Biochemist: The target is a putative translation initiation factor from Entamoeba, and the stretch used here may be one domain of it: MAESAELITNNDQLVEESTISGKGSFIVHFRIQQRNGRKCVTTITGIPERYDADLILKHFKRTFNCNGSLQKSKDGEVEFKLSGDQRKAASNFFLAEGILLPENIKIHGF
The starting binder is a nanobody: EVQLVESGGGVVQPGGSLRLSCVASRITSSIGAMAWYRQTPGNQRDWLATIFRSFIPNYADSVKGRFTVSRDNAKNTVYLQMNSLRPEDTALYYCRDLYYDYWGQGTLVTVSS

The predicted pose of the binder on its target:
Amino acid sequence: MAESAELITNNDQLVEESTISGKGSFIVHFRIQQRNGRKCVTTITGIPERYDADLILKHFKRTFNCNGSLQKSKDGEVEFKLSGDQRKAASNFFLAEGILLPENIKIHGF
Amino acid sequence: EVQLVESGGGVVQPGGSLRLSCVASRITSSIGAMAWYRQTPGNQRDWLATIFRSFIPNYADSVKGRFTVSRDNAKNTVYLQMNSLRPEDTALYYCRDLYYDYWGQGTLVTVSS
């Protein structure tokens, strides 16, 4: 089956890139909200429901030594809320675990 | 495109053990988070276990203590060790790549006396 891989690589790099970026792609948003002068909250949205959000939250609280909770929107989307600015630590966890690829990640500033 | 092939199913007596394998091919990097499911005729697929790339497992209550999920990242393979099998464990067993949301074709496990 080398022929199908070779055809994709040799003839249609743009098609291969479009296929990867256009199929099964999703964006997870990492946002920061300032609560008061020194404290902030990180929110994470867009994690597919097939991932165990409760297990991930438990890992974040232990590993980042922070508080956190899960919320569900009216549409059933799960939202993580973590104390402090956990955008880099959390995005790195998702990358290292193979839960997200760089193209799935959007980090927002203040 | 990732392809998943399950193997290791078969017929065993109650109380027996089986080890299932799921080999991922056509992957450009090591596999990420993977899960095992099972399905009986006329029913939905039931989640059994998830294993993250860091080897962190999670189990459904129905199999906790009897089933163990593990992985070999060098071989892009995930395993499900099933012990103390019961007739109600008879099902078609699937692995699922949780990032790409691909399923294998399944391997049949039959537990009967």
């Amino acid at each position: 089956m080398a022929e199908s891989a070779e055809l994709i690589t040799n003839n249609d790099q743009l098609v291969e890139e479009s296929t990867i970026s256009g199929k099964g792609s999703f964006i997870v948003h990492f946002r920061i909200q300032q609560r008061n002068g020194r404290k902030c909250v990180t929110t994470i949205t867009g994690i597919p429901e097939r991932y165990d959000a409760d297990l991930i939250l438990k890992h974040f609280k232990r590993t980042f030594n922070c508080n956190g909770s899960l919320q569900k929107s009216k549409d059933g989307e799960v939202e993580f809320k973590l104390s402090g600015d956990q955008r880099k630590a959390a995005s790195n966890f998702f990358l290292a675990e193979g839960i997200l690829l760089p193209e799935n990640i959007k980090i927002h500033g203040f | 495109e990732v392809q998943l092939v399950e193997s290791g199913g078969g017929v065993v007596q109650p109380g027996g053990s089986l080890r299932l394998s799921c080999v991922a091919s056509r992957i450009t990097s090591s596999i990420g988070a993977m899960a095992w499911y099972r399905q009986t005729p006329g029913n939905q697929r039931d989640w059994l276990a998830t294993i993250f790339r860091s080897f962190i497992p999670n189990y459904a209550d129905s199999v906790k203590g009897r089933f163990t999920v593990s992985r070999d990242n060098a071989k892009n393979t995930v395993y499900l060790q099933m012990n103390s099998l019961r007739p109600e464990d008879t099902a078609l067993y699937y692995c699922r790549d949780l990032y790409y949301d691909y399923w294998g074709q399944g391997t049949l496990v039959t537990v009967s006396s």
Residues are counted sequentially along each chain as shown. Where does the nanobody sit?

Structural biologist: Its second and third CDR loops do most of the work in the model. In CDR2, binder Phe52 lies against target Glu97 and Ile99, Arg53 and Ser54 hydrogen-bond to target Glu97, and Asn58 rests on target Leu55. In CDR3, binder Arg96 and Asp101 both contact target Arg50, with Asp101 forming a salt bridge. Leu98 and Tyr99 make backbone hydrogen bonds to target Arg50 and Tyr51, and the Tyr99 side chain reaches target Phe26, Leu101 and Asn104. All of this is computed, not measured: a structure prediction model supplies the poses, and its confidence in the interface is used to infer what each sequence change does. Whether any of these designs really binds is unknown.

Biochemist: Trial 1 is at the end of CDR2. Is this binder improved by P57T?

Structural biologist: It appears not; predicted binding worsens by a wide margin. Pro57 has no steady contact with the target in the parent, and with Thr57 the model no longer settles on a trustworthy pose. The contacts don't explain so large a drop. The parent stays as it is.

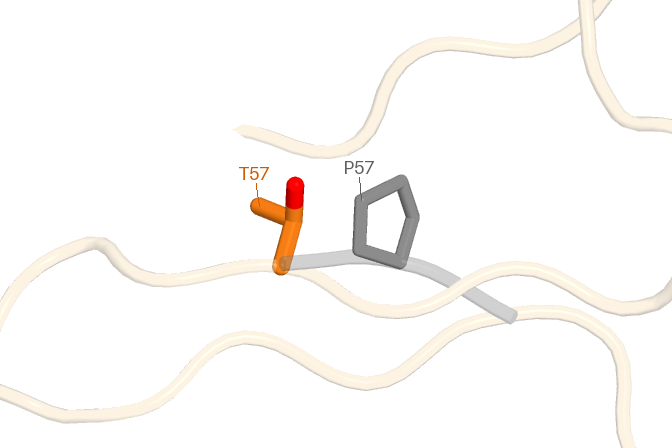
Close-up of P57T, with the old side chain in gray and the new one in orange; no target residue is close enough to be drawn. Dashes in these pictures mark polar contacts in a single prediction; the text goes by what most predictions agree on, which may be fewer bonds.

Biochemist: Trial 2 moves to CDR1. How does G32K rate for affinity: positive, negative or null?

Structural biologist: Negative, most likely, by prediction. Gly32 only grazes target Glu97 and Gly98. Lys32 might be expected to like the acidic Glu97, yet the predicted complex loses its definition. One possible reason is size: a long side chain may not fit where glycine has none. The parent is unchanged.

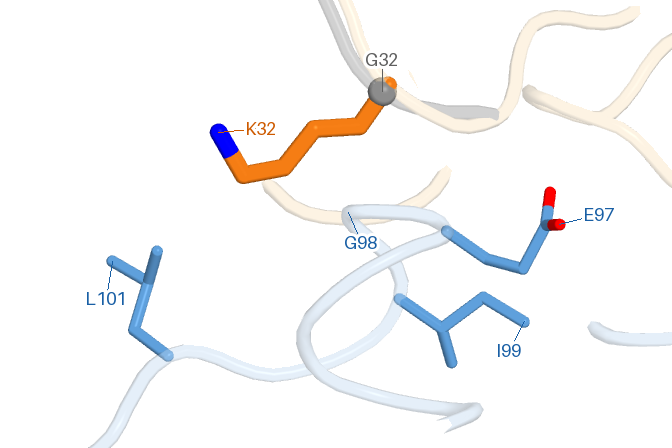
Close-up of G32K, the variant laid onto the earlier design's pose, with target Glu97, Gly98, Ile99 and Leu101 in blue.

Biochemist: Trial 3 is in CDR3, where binder Arg96 lies against target Arg50. Does the R96Y variant gain or lose affinity relative to the parent?

Structural biologist: It loses affinity in the prediction, and heavily. Arg96 packs along target Arg50 despite the matching charges. An aromatic Tyr96 could in principle pack there too, but the model finds no dependable placement for this variant, so there are no new contacts to account for the loss. The swap is dropped.

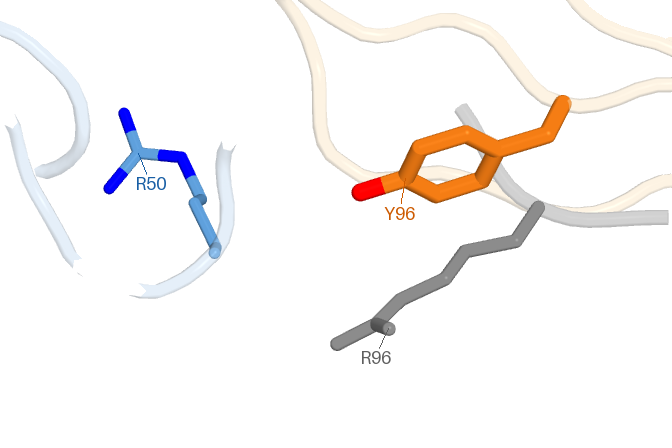
Close-up of R96Y, with target Arg50 in blue.

Biochemist: Trial 4 returns to CDR2. What happens to affinity for the target when R53Q is introduced?

Structural biologist: Predicted affinity falls. Arg53 packs against target Glu97 and also hydrogen-bonds to it through its own backbone. With Gln53 the pose becomes unreliable. A likely reason is charge: glutamine is polar but neutral, so it gives up the attraction between arginine and an acidic neighbor. Arg53 stays.

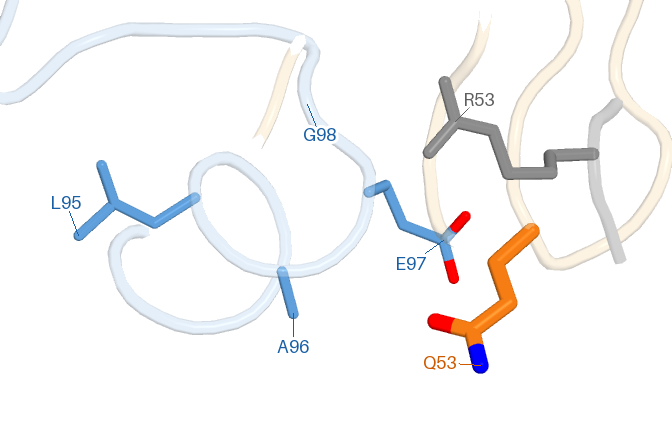
Close-up of R53Q, with target Leu95, Ala96, Glu97 and Gly98 in blue.

Biochemist: Trial 5 is at the far side of CDR2, where Asn58 rests on target Leu55. Would N58L strengthen how the binder grips the target?

Structural biologist: No, the modelled grip weakens. Leucine against leucine looks like a sensible greasy match, but the model can't place this variant with confidence. The parent's contacts offer no clear reason, since Asn58 only packs on target Leu55 here. The parent keeps Asn58.

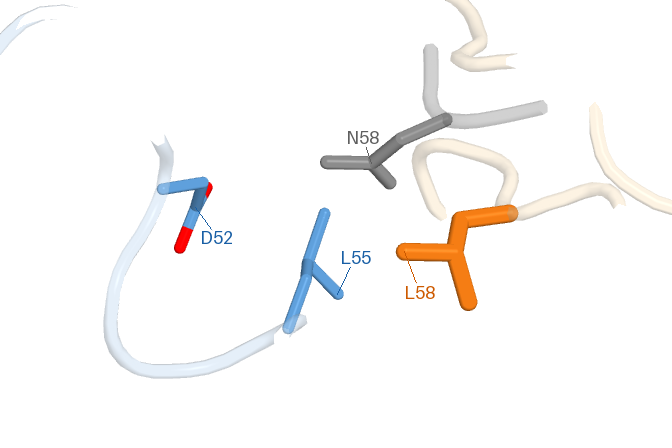
Close-up of N58L, with target Asp52 and Leu55 in blue.

Biochemist: Trial 6 is at the tip of CDR3. Does the Y99R variant bind the target less well than the parent?

Structural biologist: No, it is predicted to bind better. Tyr99 packs on target Phe26, Leu101 and Asn104, hydrogen-bonds to Asn104, and makes backbone hydrogen bonds to target Arg50 and Tyr51. Arg99 gives those up, apart from Leu101, and lies along target Gly98, Ile99, Leu100 and Leu101. The whole pose shifts: binder Ala33 now pairs backbone to backbone with target Glu97 and packs on Ile99, while Phe52 reaches target Phe93. The gain may come from this new seating as much as from arginine itself. Y99R is carried forward, so the parent now has Arg99.

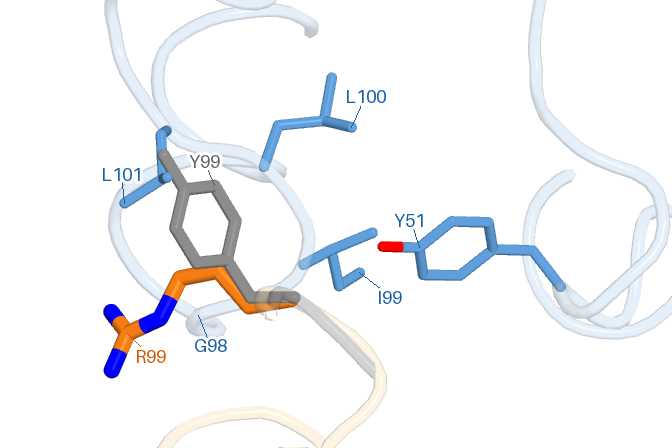
Close-up of Y99R, the old binder laid onto the new pose, with target Tyr51, Gly98, Ile99, Leu100 and Leu101 in blue.

Biochemist: Trial 7 stays at that position, with a much smaller residue. Is the new parent improved by R99S?

Structural biologist: It appears not; predicted binding drops sharply. Arg99 covers target Gly98 through Leu101, whereas Ser99 keeps only a side-chain hydrogen bond to the backbone of Gly98. The pose moves again, and binder Phe52 loses target Phe93. Size is the probable reason: serine is too short to cover the same surface. Arg99 remains.

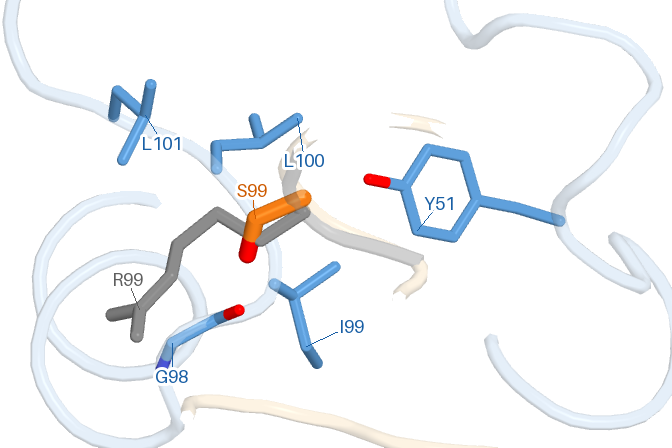
Close-up of R99S, with target Tyr51, Gly98, Ile99, Leu100 and Leu101 in blue.

Biochemist: Trial 8 goes back to Gly32, this time with a small side chain. Is G32S positive, negative or null?

Structural biologist: Strongly negative, most likely, on the model's evidence. Ser32 touches target Glu97 and Gly98 as lightly as Gly32 does. The change shows next door: binder Ala33 loses its backbone hydrogen bonds to target Glu97 and Gly98 and its packing on Ile99. A new backbone hydrogen bond from binder Arg99 to target Tyr51 doesn't make up for that. Perhaps even a small side chain at 32 disturbs how its neighbor sits. Gly32 stays.

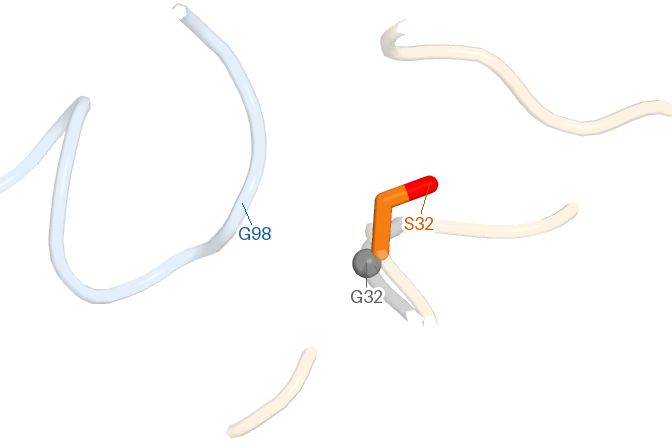
Close-up of G32S, the old binder laid onto the new pose, with target Gly98 in blue.

Biochemist: Trial 9 repeats an earlier swap, now beside Arg99. Does the N58L variant gain or lose affinity against this parent?

Structural biologist: It loses affinity, according to the prediction. In this parent Asn58 hydrogen-bonds to target Asp52 as well as packing on Leu55. Leu58 keeps the packing but, being nonpolar, can't replace the hydrogen bond, which probably contributes to the loss. Binder Phe52 also comes away from target Phe93. Asn58 is kept.

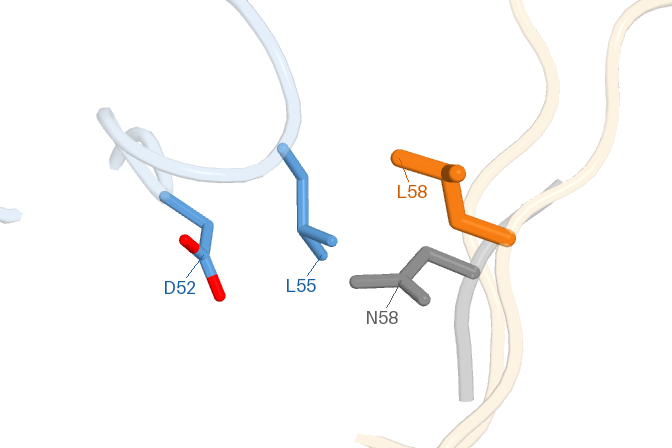
Close-up of N58L in the Arg99 parent, with target Asp52 and Leu55 in blue.

Biochemist: Trial 10 reverses a charge: binder Arg96 sits near target Arg50, like against like. What happens to affinity when R96E is introduced?

Structural biologist: Predicted affinity falls, even though Glu96 does form a salt bridge with target Arg50. The pose shifts, binder Asp101 loses its own salt bridge to that same arginine, and Leu98 loses its backbone hydrogen bond there. My inference is that two acids compete for one arginine, so the new bond replaces an old one instead of adding to it. The parent keeps Arg96.

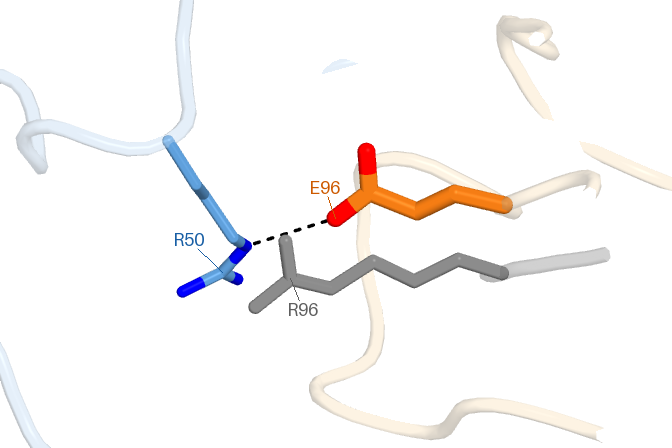
Close-up of R96E, with target Arg50 in blue.

Biochemist: Trial 11 is in CDR1, where Ala33 pairs with the target through its backbone. Would A33P strengthen the grip?

Structural biologist: Yes, the model expects stronger binding. Ala33's backbone hydrogen bonds to target Glu97 and Gly98 go, but Pro33 packs on target Tyr51, Gly98 and Ile99. With a shift in pose, binder Arg99 gains backbone hydrogen bonds to target Arg50 and Tyr51, though it leaves Ile99, and Phe52 gives up Phe93 and Glu97. Proline's larger nonpolar surface probably helps against Tyr51 and Ile99. A33P joins the parent, alongside Arg99.

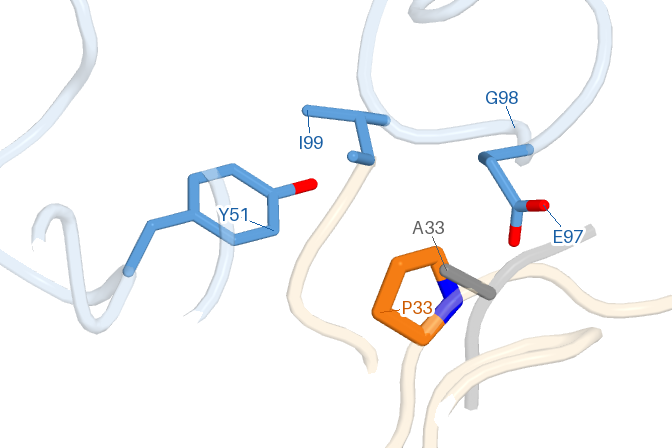
Close-up of A33P, with target Tyr51, Glu97, Gly98 and Ile99 in blue.

Biochemist: Trial 12 adds a single hydroxyl in CDR2. Binder Phe52 now packs on target Tyr51, Leu55, Ile56 and Ile99. Does the F52Y variant bind less well than the parent?

Structural biologist: No, it is predicted to bind better. Tyr52 hydrogen-bonds to both the side chain and the backbone of target Asp52, and packs on Asp52 and Ile99. It leaves Tyr51, Leu55 and Ile56 to do so. Binder Asn58 now packs on Asp52 too, while Arg99 loses its backbone hydrogen bond to target Arg50. The likely reason is polarity: tyrosine keeps the aromatic ring and adds a group that can bond with an acid. The parent now carries Tyr52, Pro33 and Arg99.

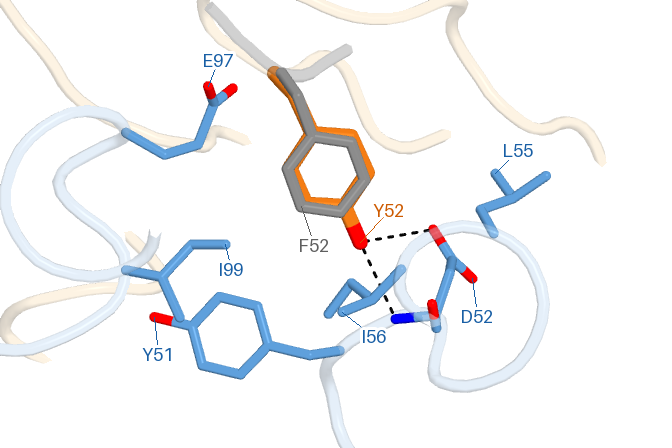
Close-up of F52Y, with target Tyr51, Asp52, Leu55, Ile56, Glu97 and Ile99 in blue.

Biochemist: Trial 13 puts a smaller greasy residue at position 58, where Asn58 bonds to target Asp52 and packs on Asp52 and Leu55. Is the parent improved by N58V?

Structural biologist: It appears not; predicted binding hardly changes. Val58 keeps target Leu55 but loses the hydrogen bond to Asp52. Around it, binder Tyr52 trades its side-chain bond and packing on Asp52 for packing on target Tyr51 and Leu55. Binder Phe55 gains Ile99, and Arg53 loses its backbone hydrogen bond to Glu97. Polar contacts lost and nonpolar ones gained may roughly cancel. With no gain, Asn58 stays.

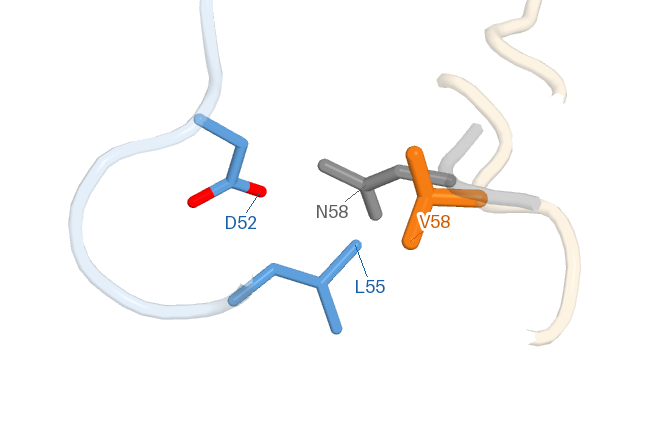
Close-up of N58V, with target Asp52 and Leu55 in blue.

Biochemist: Trial 14 tries a far bulkier side chain at position 33. How does P33W rate?

Structural biologist: Strongly negative, most likely, as modelled. Pro33 fits against target Tyr51, Gly98 and Ile99. Trp33 is also largely nonpolar, yet the model can't find a convincing way to dock the variant. Sheer size is a plausible culprit. Pro33 remains.

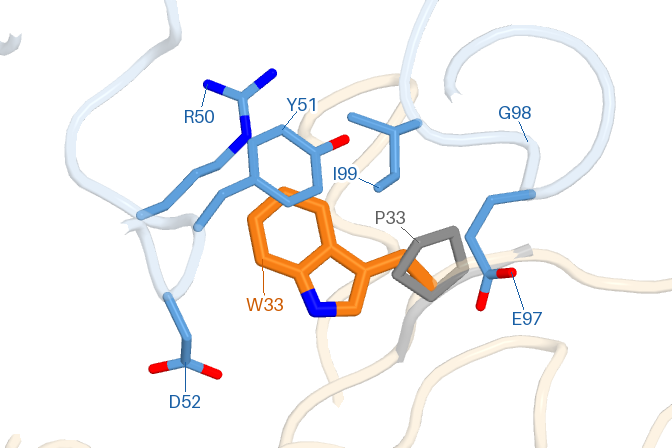
Close-up of P33W, the variant laid onto the earlier design's pose, with target Arg50, Tyr51, Asp52, Glu97, Gly98 and Ile99 in blue.

Biochemist: Trial 15 tests the salt bridge between binder Asp101 and target Arg50. Does D101N gain or lose affinity?

Structural biologist: It loses a great deal of predicted affinity. Asn101 is almost the same size and still packs on target Arg50, but it is neutral, so the salt bridge is gone, and that is probably much of the cost. The effect also spreads: binder Tyr52 loses its side-chain bond to target Asp52 and turns to Tyr51 and Leu55, while Asn58 no longer packs on Asp52. Asp101 is kept.

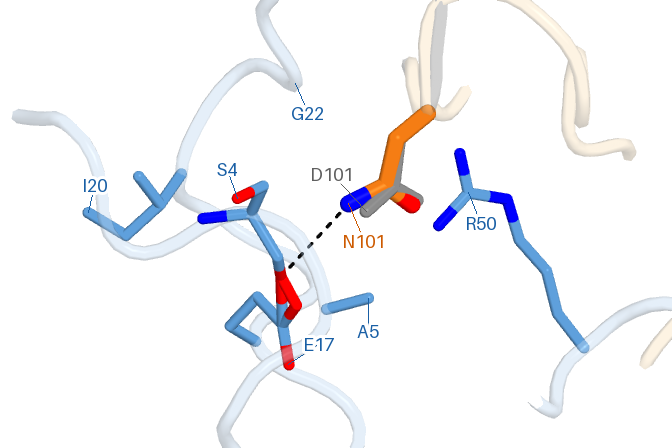
Close-up of D101N, the old binder laid onto the new pose, with target Ser4, Ala5, Glu17, Ile20, Gly22 and Arg50 in blue.

Biochemist: Trial 16 offers bulk in place of charge at the same position. What happens to affinity with D101W?

Structural biologist: Affinity falls steeply in the prediction. Trp101 finds plenty to touch, packing on target Glu16, Glu17, Ile20 and Arg50, but the salt bridge is lost. The pose shifts, and binder Tyr52 loses both hydrogen bonds to target Asp52. Phe55 gains a backbone hydrogen bond to Glu97, which doesn't compensate. As with asparagine, the missing negative charge is the likeliest reason. The parent keeps Asp101.

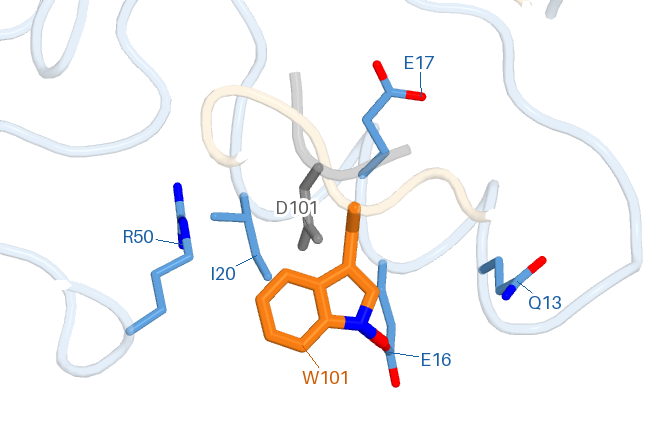
Close-up of D101W, the old binder laid onto the new pose, with target Gln13, Glu16, Glu17, Ile20 and Arg50 in blue.

Biochemist: Trial 17 sets a positive charge near target Asp52. Would Y52R strengthen the grip?

Structural biologist: No, the modelled grip weakens severely. Tyr52 bonds to target Asp52 and packs on Ile99. Arg52 has the opposite charge to Asp52, but the predicted interface falls apart. Charge alone evidently isn't enough; losing the aromatic ring may be what hurts. Tyr52 stays.

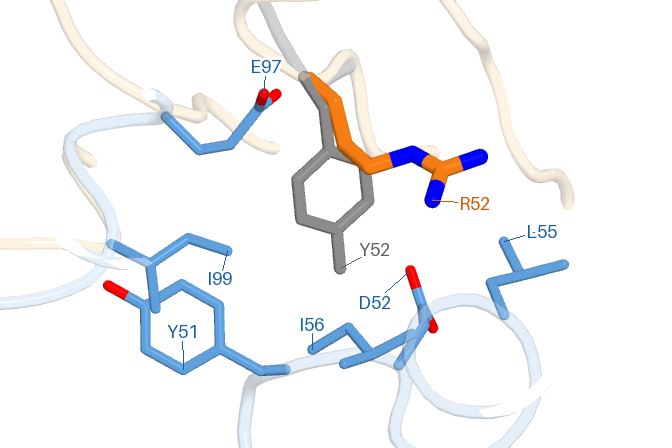
Close-up of Y52R, the variant laid onto the earlier design's pose, with target Tyr51, Asp52, Leu55, Ile56, Glu97 and Ile99 in blue.

Biochemist: Trial 18 exchanges one positive residue for another beside target Glu97. Does the R53K variant bind less well than the parent?

Structural biologist: No, just as well, by prediction. Lys53 reproduces every contact of Arg53: a side-chain hydrogen bond to the backbone of target Ala96, a backbone hydrogen bond to Glu97, and packing on Glu97. Keeping the positive charge probably explains the tie. Without a gain, Arg53 remains in the parent.

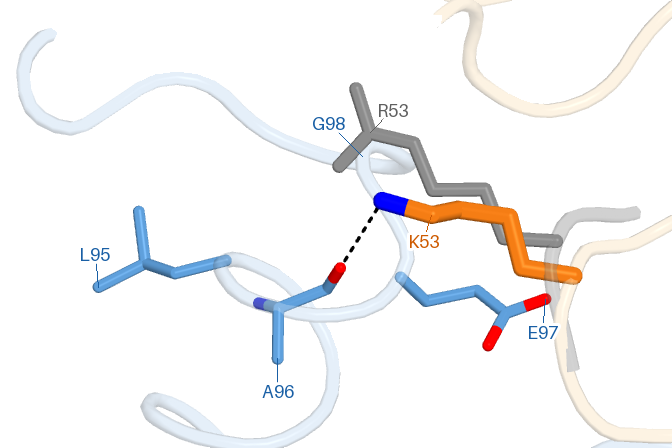
Close-up of R53K, with target Leu95, Ala96, Glu97 and Gly98 in blue.

Biochemist: Which design stands as the overall best?

Structural biologist: The parent from trial 12, which combines Y99R, A33P and F52Y. It is predicted to bind far better than the starting nanobody, with a confidently modelled interface: EVQLVESGGGVVQPGGSLRLSCVASRITSSIGPMAWYRQTPGNQRDWLATIYRSFIPNYADSVKGRFTVSRDNAKNTVYLQMNSLRPEDTALYYCRDLRYDYWGQGTLVTVSS

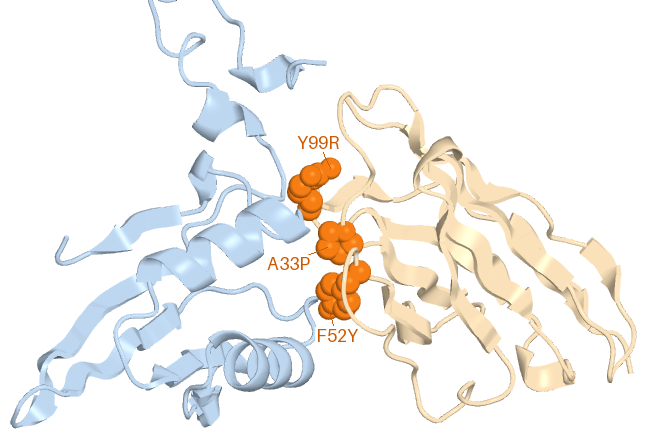
The whole final complex, target in pale blue and binder in pale orange, with the side chains that differ from the start as orange spheres.

Biochemist: So what does this target want from a binder?

Structural biologist: The predictions favor meeting each part of the site with its own chemistry.

At target Arg50, they favor an acid at binder position 101; neither a neutral look-alike nor a large aromatic replaces it. Arg96 is best left alone, since both tyrosine and a second acid there score as losses.

At target Asp52, they favor tyrosine at position 52, an aromatic ring that can also hydrogen-bond. Phenylalanine is weaker, and arginine much worse. Nearby, Asn58 is preferred to leucine, while valine comes out level in the one parent where it is tried.

At target Glu97, they favor a positive charge at position 53, where arginine and lysine tie and neutral glutamine loses. Ser54 also hydrogen-bonds to Glu97, but no swap tests it.

Along target Gly98 to Leu101, they favor a long arginine at position 99 over tyrosine or serine, though the shift in pose blurs how much of the gain is arginine's own. Position 33 wants something compact and nonpolar: proline beats alanine, and tryptophan fails badly.

What to avoid is any side chain at Gly32, judging by lysine and serine, and threonine at Pro57, for reasons the contacts don't reveal. The broader lesson is that a new contact counts only if the old ones survive it: Glu96 and Trp101 both gain contacts with the target, and both are predicted to bind worse.